Client: The target is a thioesterase domain-containing protein: MTDDIRLNRVRRFLETLNQARELGLTVEATGDGVLTMCLPYSDRIIGNPDTGVIHGGAITTLMDTTSGSVIICALQDFELCPTLDLRVDYMRPAEPHKPVFARAETYKITRNIIFTRCEAYQEGGETIANCVGTFMRIGKEATPKGYRDLITGGEE

The starting minibinder is: VRIRFLDFALYSLRFQLENFPFSKEVIRRIEPNRRDYLKENYDGEEYEELEKEAEEIFKEFLN

Here is the predicted structure of the unmutated complex.
Amino acid sequence: MTDDIRLNRVRRFLETLNQARELGLTVEATGDGVLTMCLPYSDRIIGNPDTGVIHGGAITTLMDTTSGSVIICALQDFELCPTLDLRVDYMRPAEPHKPVFARAETYKITRNIIFTRCEAYQEGGETIANCVGTFMRIGKEATPKGYRDLITGGEE
Amino acid sequence: VRIRFLDFALYSLRFQLENFPFSKEVIRRIEPNRRDYLKENYDGEEYEELEKEAEEIFKEFLN
């Protein structure tokens, strides 16, 4: 599967997620089991209007979305994989007025569970947060066909 | 680390059940797999509190 196919699948997946649309999440890069997404800076995510510091929930949503979406980059067929566990270590606040990037990768894929790691950061900055995720595989057959066809474009 | 997980876990569960087109059959499959995984990986007392709240969320989507 090519990176263009991965990128298009992730973009279609994000379009089905209300929170991803509201936050304006974008796909920056894809690879085999690797995904980078961007959370743009906007007034919608400001937690403290006096300082411009963004809401911690926006960064958590970015990392959960990136971790769940990287599975699309790792599997040949699309399947929904609900989150079982997500462990986040916050190290520092994001600098205001800058986008936040998240890079995720799958590091182990078993029959039933997919394991991910993800880093949130800003260009030229130190790590904001690290995240380890586990996701349940429900399988292609249990993933609704209409949703699979929407994400894959029906042609893949 | 545990406290951050517990705060996010219920938010993430609700987000997924609201946003993914799971059938009730699939949701009934997700519930015990999630419970069993968390039970194996977390302290029983914190796990039990989490599971009581998660149970109410699952009931909302199974009814």

Consultant: Every structure and binding outcome here is predicted, not measured.

Client: Would the first step, N33I, hurt the binder's grip on the target?

Consultant: No, it is predicted to improve it. Asn33, on the binder's second helix, rests against target Met136. Isoleucine keeps that contact and probably suits the greasy methionine better than a polar amide does. Binder Ile30 also reaches target Ile138. This becomes the parent, the design that further mutations build on.

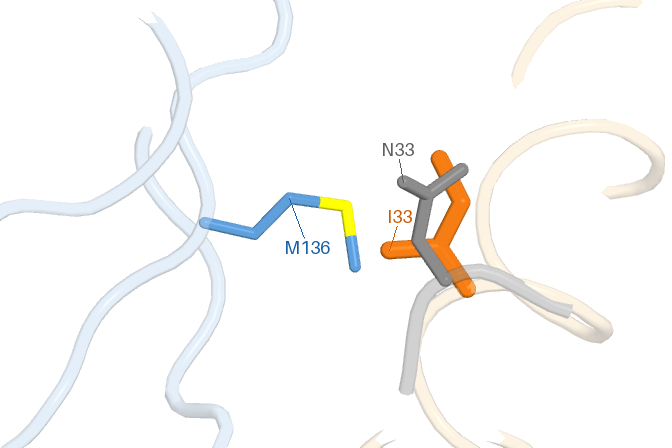
N33I beside target Met136, with the old side chain gray, the new one orange and target residues blue. Throughout, dashed lines are the polar contacts of just the one model drawn; the text counts only contacts that most of the models share.

Client: Tighter or looser binding after F5L?

Consultant: Looser, by prediction. Phe5, on the binder's first helix, lies against target Asp85 and Leu86. With leucine, the binder cannot be placed reliably, perhaps because the smaller side chain covers that strand less well. The parent stays.

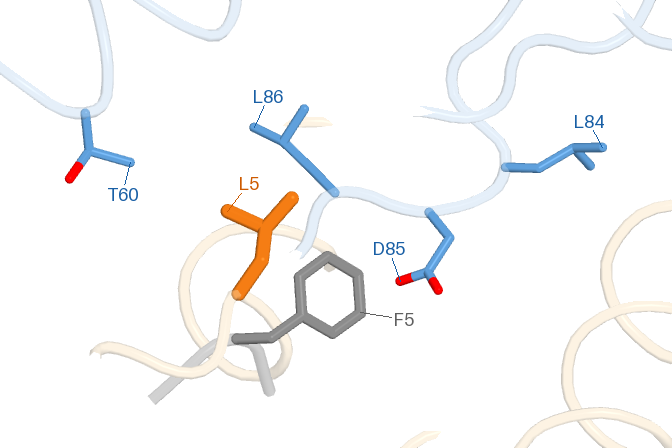
F5L with target Thr60, Leu84, Asp85 and Leu86.

Client: Does F8L with E18D strengthen or weaken the complex?

Consultant: It weakens the modelled complex, so both are dropped. Binder Phe8 spans target Thr60, Asp64 and Leu86, while leucine reaches only Leu86. Binder position 18, also on the first helix, has no steady contact either way. The lost ring is the likelier cause, though this step doesn't separate the mutations.

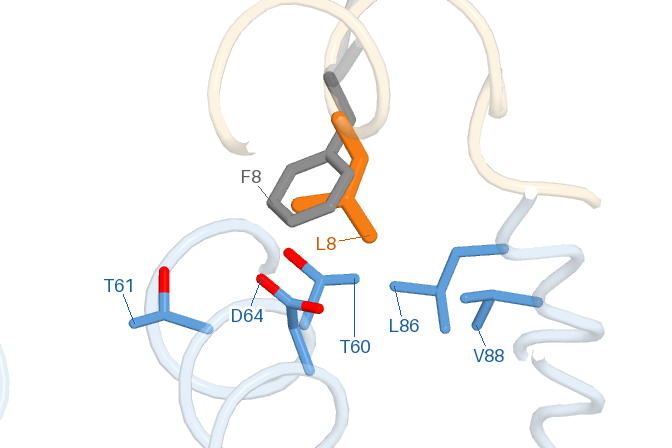
F8L with target Thr60, Asp64 and Leu86.

Client: Would N19K tighten or loosen the grip?

Consultant: Loosen it, the prediction says. Asn19, on the binder's first helix, touches target Leu17 and hydrogen-bonds to target Asn18, including its backbone. Lysine leaves the binding arrangement uncertain; a long, charged chain probably cannot reproduce the short amide's bonds. Asparagine stays.

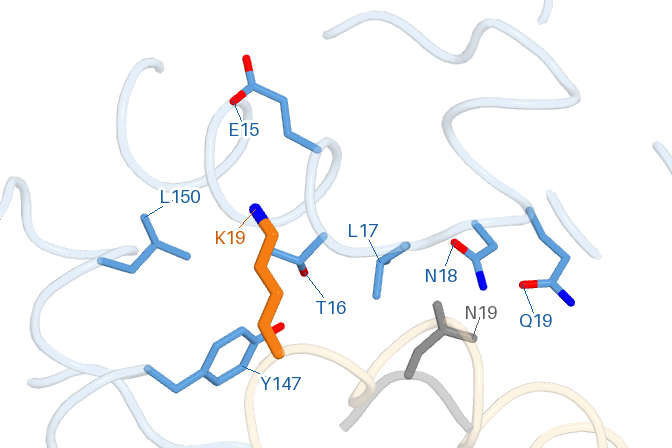
N19K laid onto the parent's pose, near target Leu17, Asn18 and Gln19.

Client: F15W plus I33F: good idea or bad idea for binding?

Consultant: Good idea; predicted affinity rises. On the binder's first helix, Trp15 meets target Leu17 and Gln19, as phenylalanine did. Binder Phe33 extends beyond target Met136 to Leu84, Asn112 and Ile113, while binder Val26 replaces Ile30 against target Ile138. Wider coverage of that mostly hydrophobic patch may explain the gain, but this step cannot apportion credit. Both mutations enter the parent.

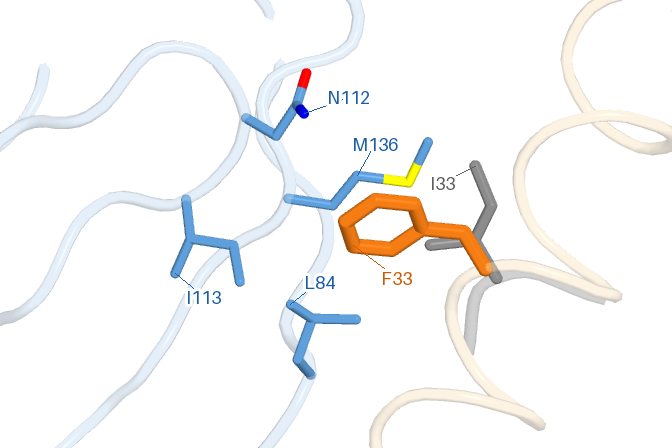
I33F with target Leu84, Asn112, Ile113 and Met136.

Client: Does the F33L variant still hold on as well as before?

Consultant: No, its predicted hold is far weaker. Leucine keeps target Met136 but loses Leu84, Asn112 and Ile113. Being hydrophobic is apparently not enough here without the ring's reach. The parent keeps Phe33.

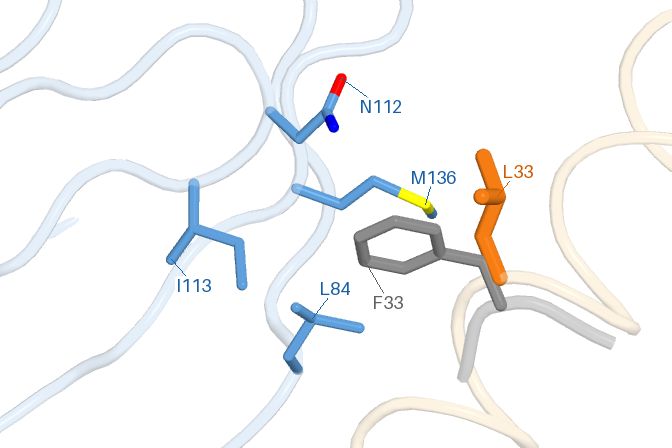
F33L with target Leu84, Asn112, Ile113 and Met136.

Client: Would R34I hurt the grip?

Consultant: Yes, it is expected to weaken binding greatly. Arg34, on the binder's second helix, leans on target Leu84, and isoleucine yields no dependable placement. Arginine's long stem may supply packing while its charged tip stays in water, which a short, branched residue cannot imitate. Arginine stays.

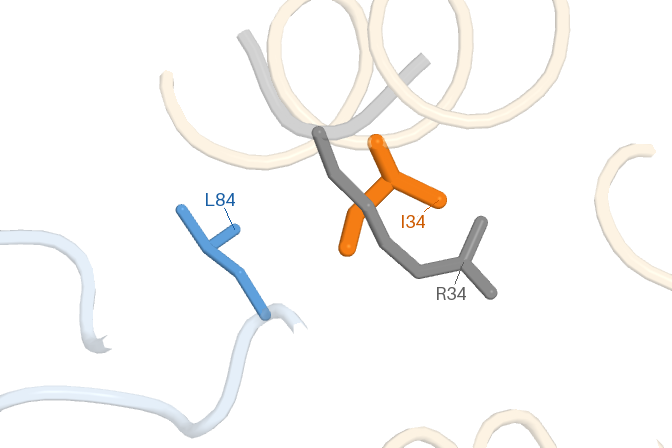
R34I beside target Leu84.

Client: Tighter or looser after I30M?

Consultant: Neither, really, in the prediction. Both side chains reach from the second helix to target Pro82 and Met136, suggesting either hydrophobic shape fits. Other contacts shift, with binder Arg29 gaining target Met136 and binder Phe8 losing target Leu86, for example. The parent keeps Ile30.

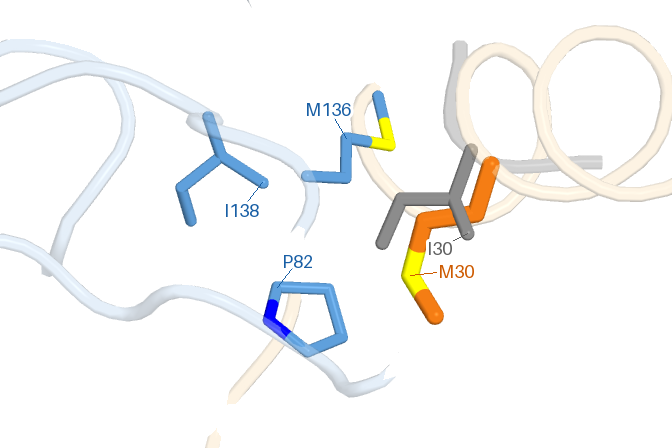
I30M with target Pro82, Met136 and Ile138.

Client: Does N41D with Y42W strengthen or weaken the complex?

Consultant: It weakens the predicted complex sharply, leaving no trustworthy pose. Binder Asn41, ending the second helix, only grazes target Arg87, but the following loop's Tyr42 rests on target Asp85 and hydrogen-bonds to both Asp85 and Arg87. Tryptophan lacks the hydroxyl that suits this charged pair, although either mutation could be responsible. Neither is kept.

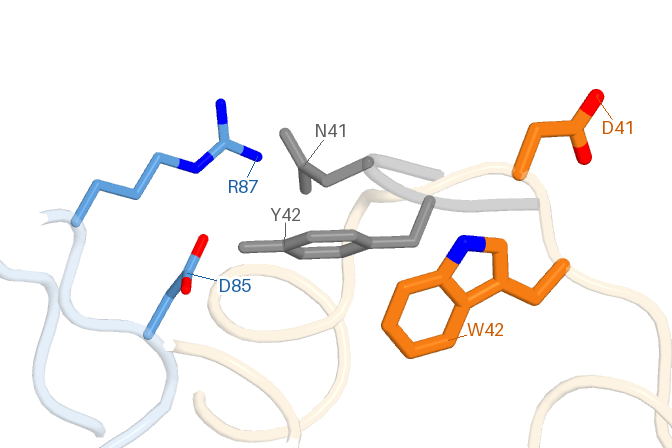
N41D and Y42W laid onto the parent's pose, near target Asp85 and Arg87.

Client: Would V1S tighten or loosen the grip?

Consultant: Tighten it, as modelled. Val1, at the binder's tip, makes a backbone-to-backbone hydrogen bond with target Tyr90, whereas serine has no lasting contact. The contacts don't explain the gain, but Ser1 joins the parent.

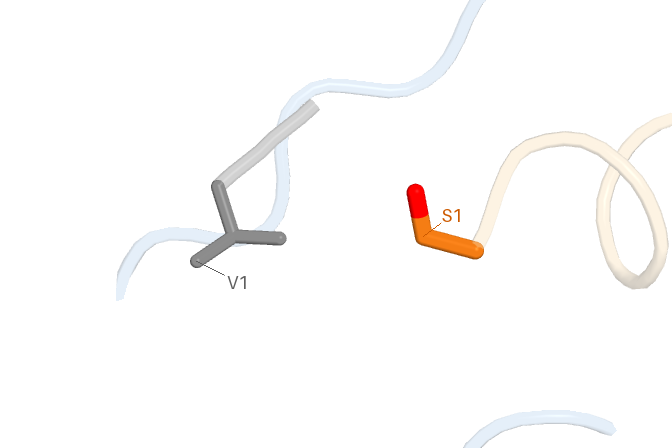
V1S, with the old binder laid onto the new pose and no target residue close enough to draw.

Client: And P21V, good idea or bad?

Consultant: Bad idea; predicted binding drops steeply. Pro21, in the loop between the binder's first two helices, nestles against target Pro144 and Tyr147. Valine gives no convincing bound arrangement. Proline's ring probably both shapes the loop and fits those target rings, and it stays.

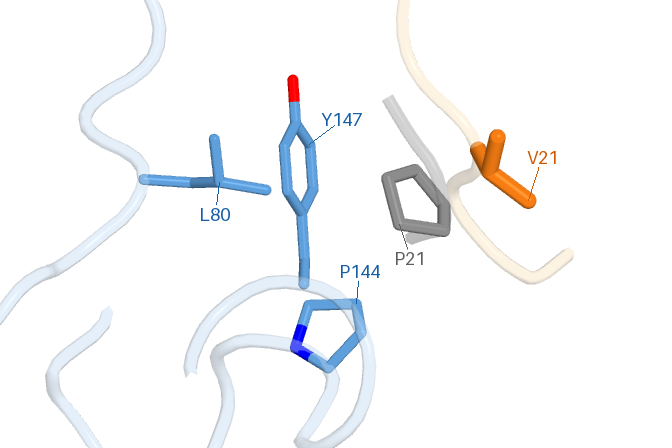
P21V with target Leu80, Pro144 and Tyr147.

Client: Does the F33V variant hold on as well as the parent?

Consultant: No, it is predicted to hold less well. Valine touches target Leu84 and Met136 but misses Asn112 and Ile113, and binder Gln16 loses a hydrogen bond to target Thr83. Like leucine, it seems too small for the patch, so phenylalanine remains.

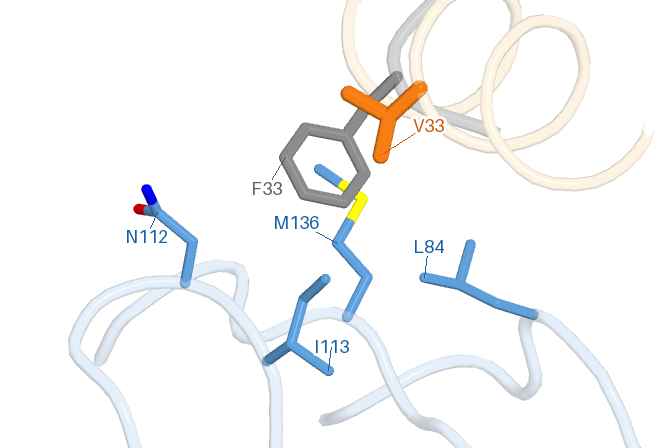
F33V with target Leu84, Asn112, Ile113 and Met136.

Client: Would A9G hurt the binder's grip?

Consultant: No, the computed grip improves. Ala9, on the binder's first helix, has no steady contact; glycine just brushes target Thr83, Asp85 and Leu86. Binder Phe8 gains target Val88, and binder Ser12 gains packing and a hydrogen bond with target Thr83. In exchange, binder Tyr11 loses its bond to target Gln19, and binder Gln16 its packing against Thr83. Glycine usually destabilizes helices, but removing the methyl may let this one settle closer. Gly9 joins the parent.

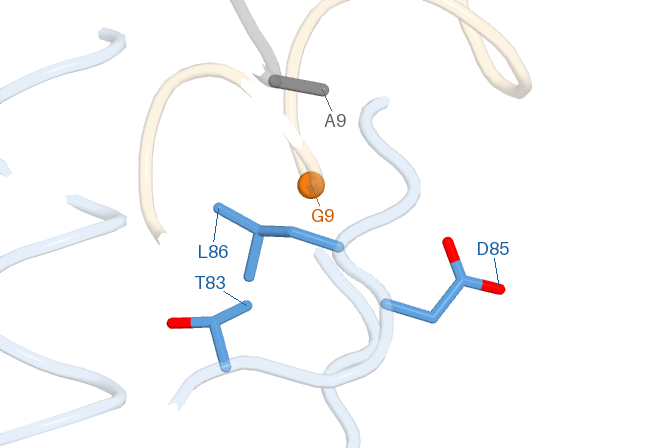
A9G with target Thr83, Asp85 and Leu86.

Client: Tighter or looser after P21G?

Consultant: Looser, by prediction. Binder Pro21 here contacts target Leu80, Pro144 and Tyr147, while glycine merely skims Pro144. The contacts that binder Phe8 and Ser12 just gained also vanish. Lost surface and a floppier loop are plausible causes. The parent stands.

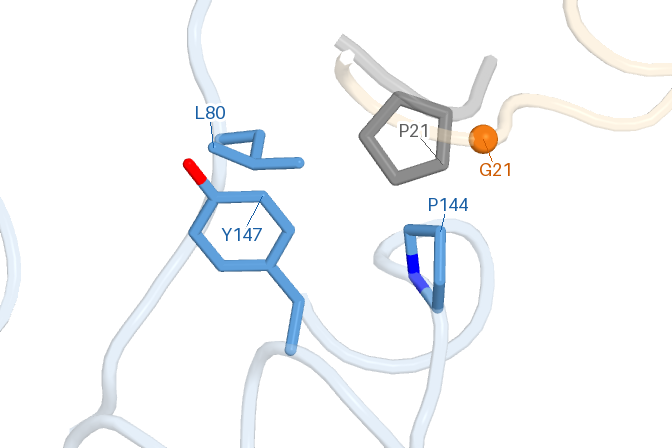
P21G with target Leu80, Pro144 and Tyr147.

Client: Does P21G combined with E53K strengthen or weaken the complex?

Consultant: It is expected to weaken it. Glycine again gives up most of proline's packing, and position 53, on the binder's third helix, has no stable target contact with either charge. The loss resembles that of P21G alone, and neither mutation is kept.

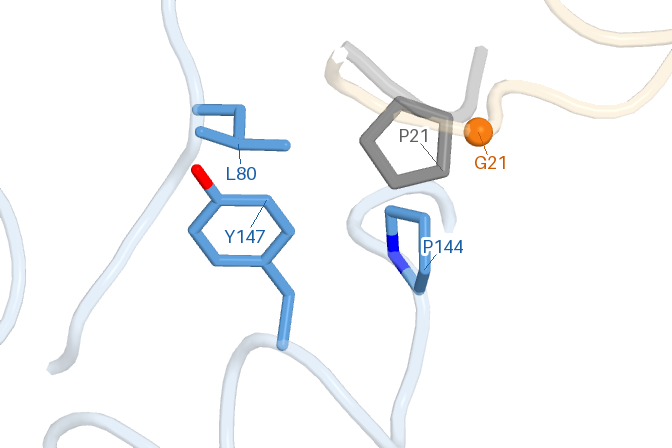
P21G in the paired variant, with target Leu80, Pro144 and Tyr147.

Client: Would S1G tighten or loosen the grip?

Consultant: Likely neither, according to the prediction. Neither residue at the binder's tip engages the target steadily, so there seems little to lose. Ser1 stays.

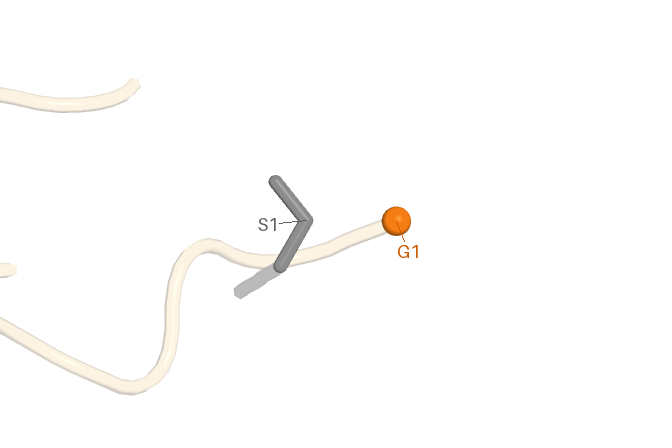
S1G, with the old binder laid onto the new pose and no target residue close enough to draw.

Client: Is F22Y a good or bad idea for binding?

Consultant: Bad idea; modelled binding drops. Either ring at this binder loop position sits against target Leu80, Pro82 and Ile138, but with tyrosine, binder Gln16 loses its hydrogen bond to the backbone of target Cys81. The added hydroxyl may be unwelcome in such nonpolar surroundings. Phe22 stays in the parent.

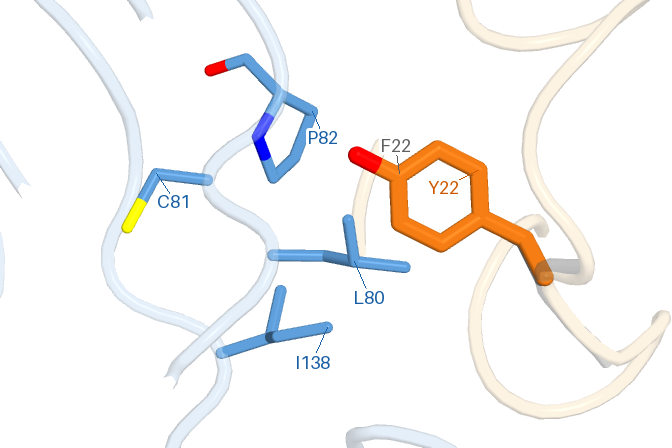
F22Y with target Leu80, Cys81, Pro82 and Ile138.

Client: Does the F5Y variant still hold on as well?

Consultant: Yes, about as well, as predicted. In this parent, Phe5 no longer has a steady target contact, and tyrosine makes none either, which may be why this hydroxyl is tolerated. The parent is unchanged.

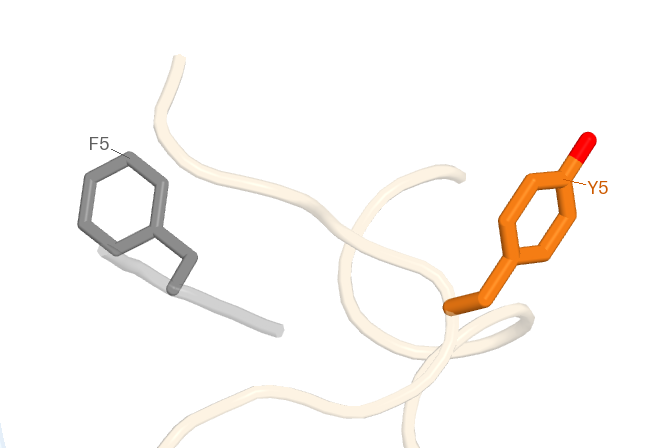
F5Y, with the old binder laid onto the new pose and no target residue close enough to draw.

Client: Would S1G with D43S hurt the grip?

Consultant: No, predicted binding holds steady. Binder Gly1 only flicks against target Tyr90 and Met91, and binder loop position 43 makes no lasting contact before or after. Both seem peripheral, and neither mutation is carried forward.

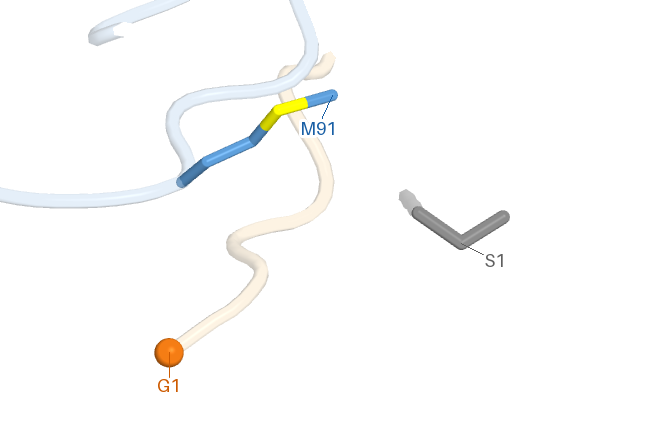
S1G near target Met91, with the old binder laid onto the new pose.

Client: Which design comes out best overall?

Consultant: The one carrying V1S, A9G, F15W and N33F. It is predicted to bind far better than the start, with a confidently modelled interface: SRIRFLDFGLYSLRWQLENFPFSKEVIRRIEPFRRDYLKENYDGEEYEELEKEAEEIFKEFLN

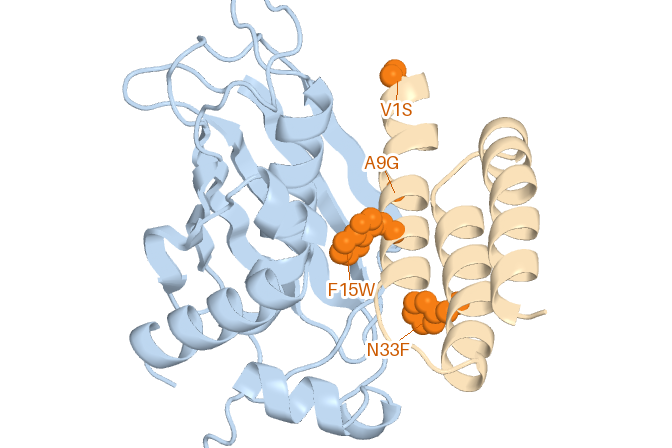
The final complex, with the target pale blue, the binder pale orange and side chains that differ from the start as orange spheres.

Client: So what does this target want from a binder?

Consultant: The predictions favor broad hydrophobic packing, supported by hydrogen bonds. On the binder's first helix, that means Phe8 against target Thr60, Leu86 and Val88, tiny Gly9 beside it, and polar Ser12 and Gln16 bonding to target Thr83. Binder Trp15 covers target Leu17 and Gln19, though its separate benefit is unknown. In the binder's loop, they favor rigid Pro21 between Phe20 and Phe22, all gathered around target Leu80.

On the second helix, they favor an aromatic ring at 33 spanning target Leu84, Asn112, Ile113 and Met136, isoleucine or methionine at 30, and long Arg34. Binder Tyr37 and Tyr42 add hydrogen bonds to target Thr134 and Asp85, respectively.

They argue against shrinking binder Phe33, replacing Pro21 with valine or glycine, or adding a hydroxyl to Phe22. They also disfavor F5L, N19K and R34I, along with the pairs F8L with E18D and N41D with Y42W.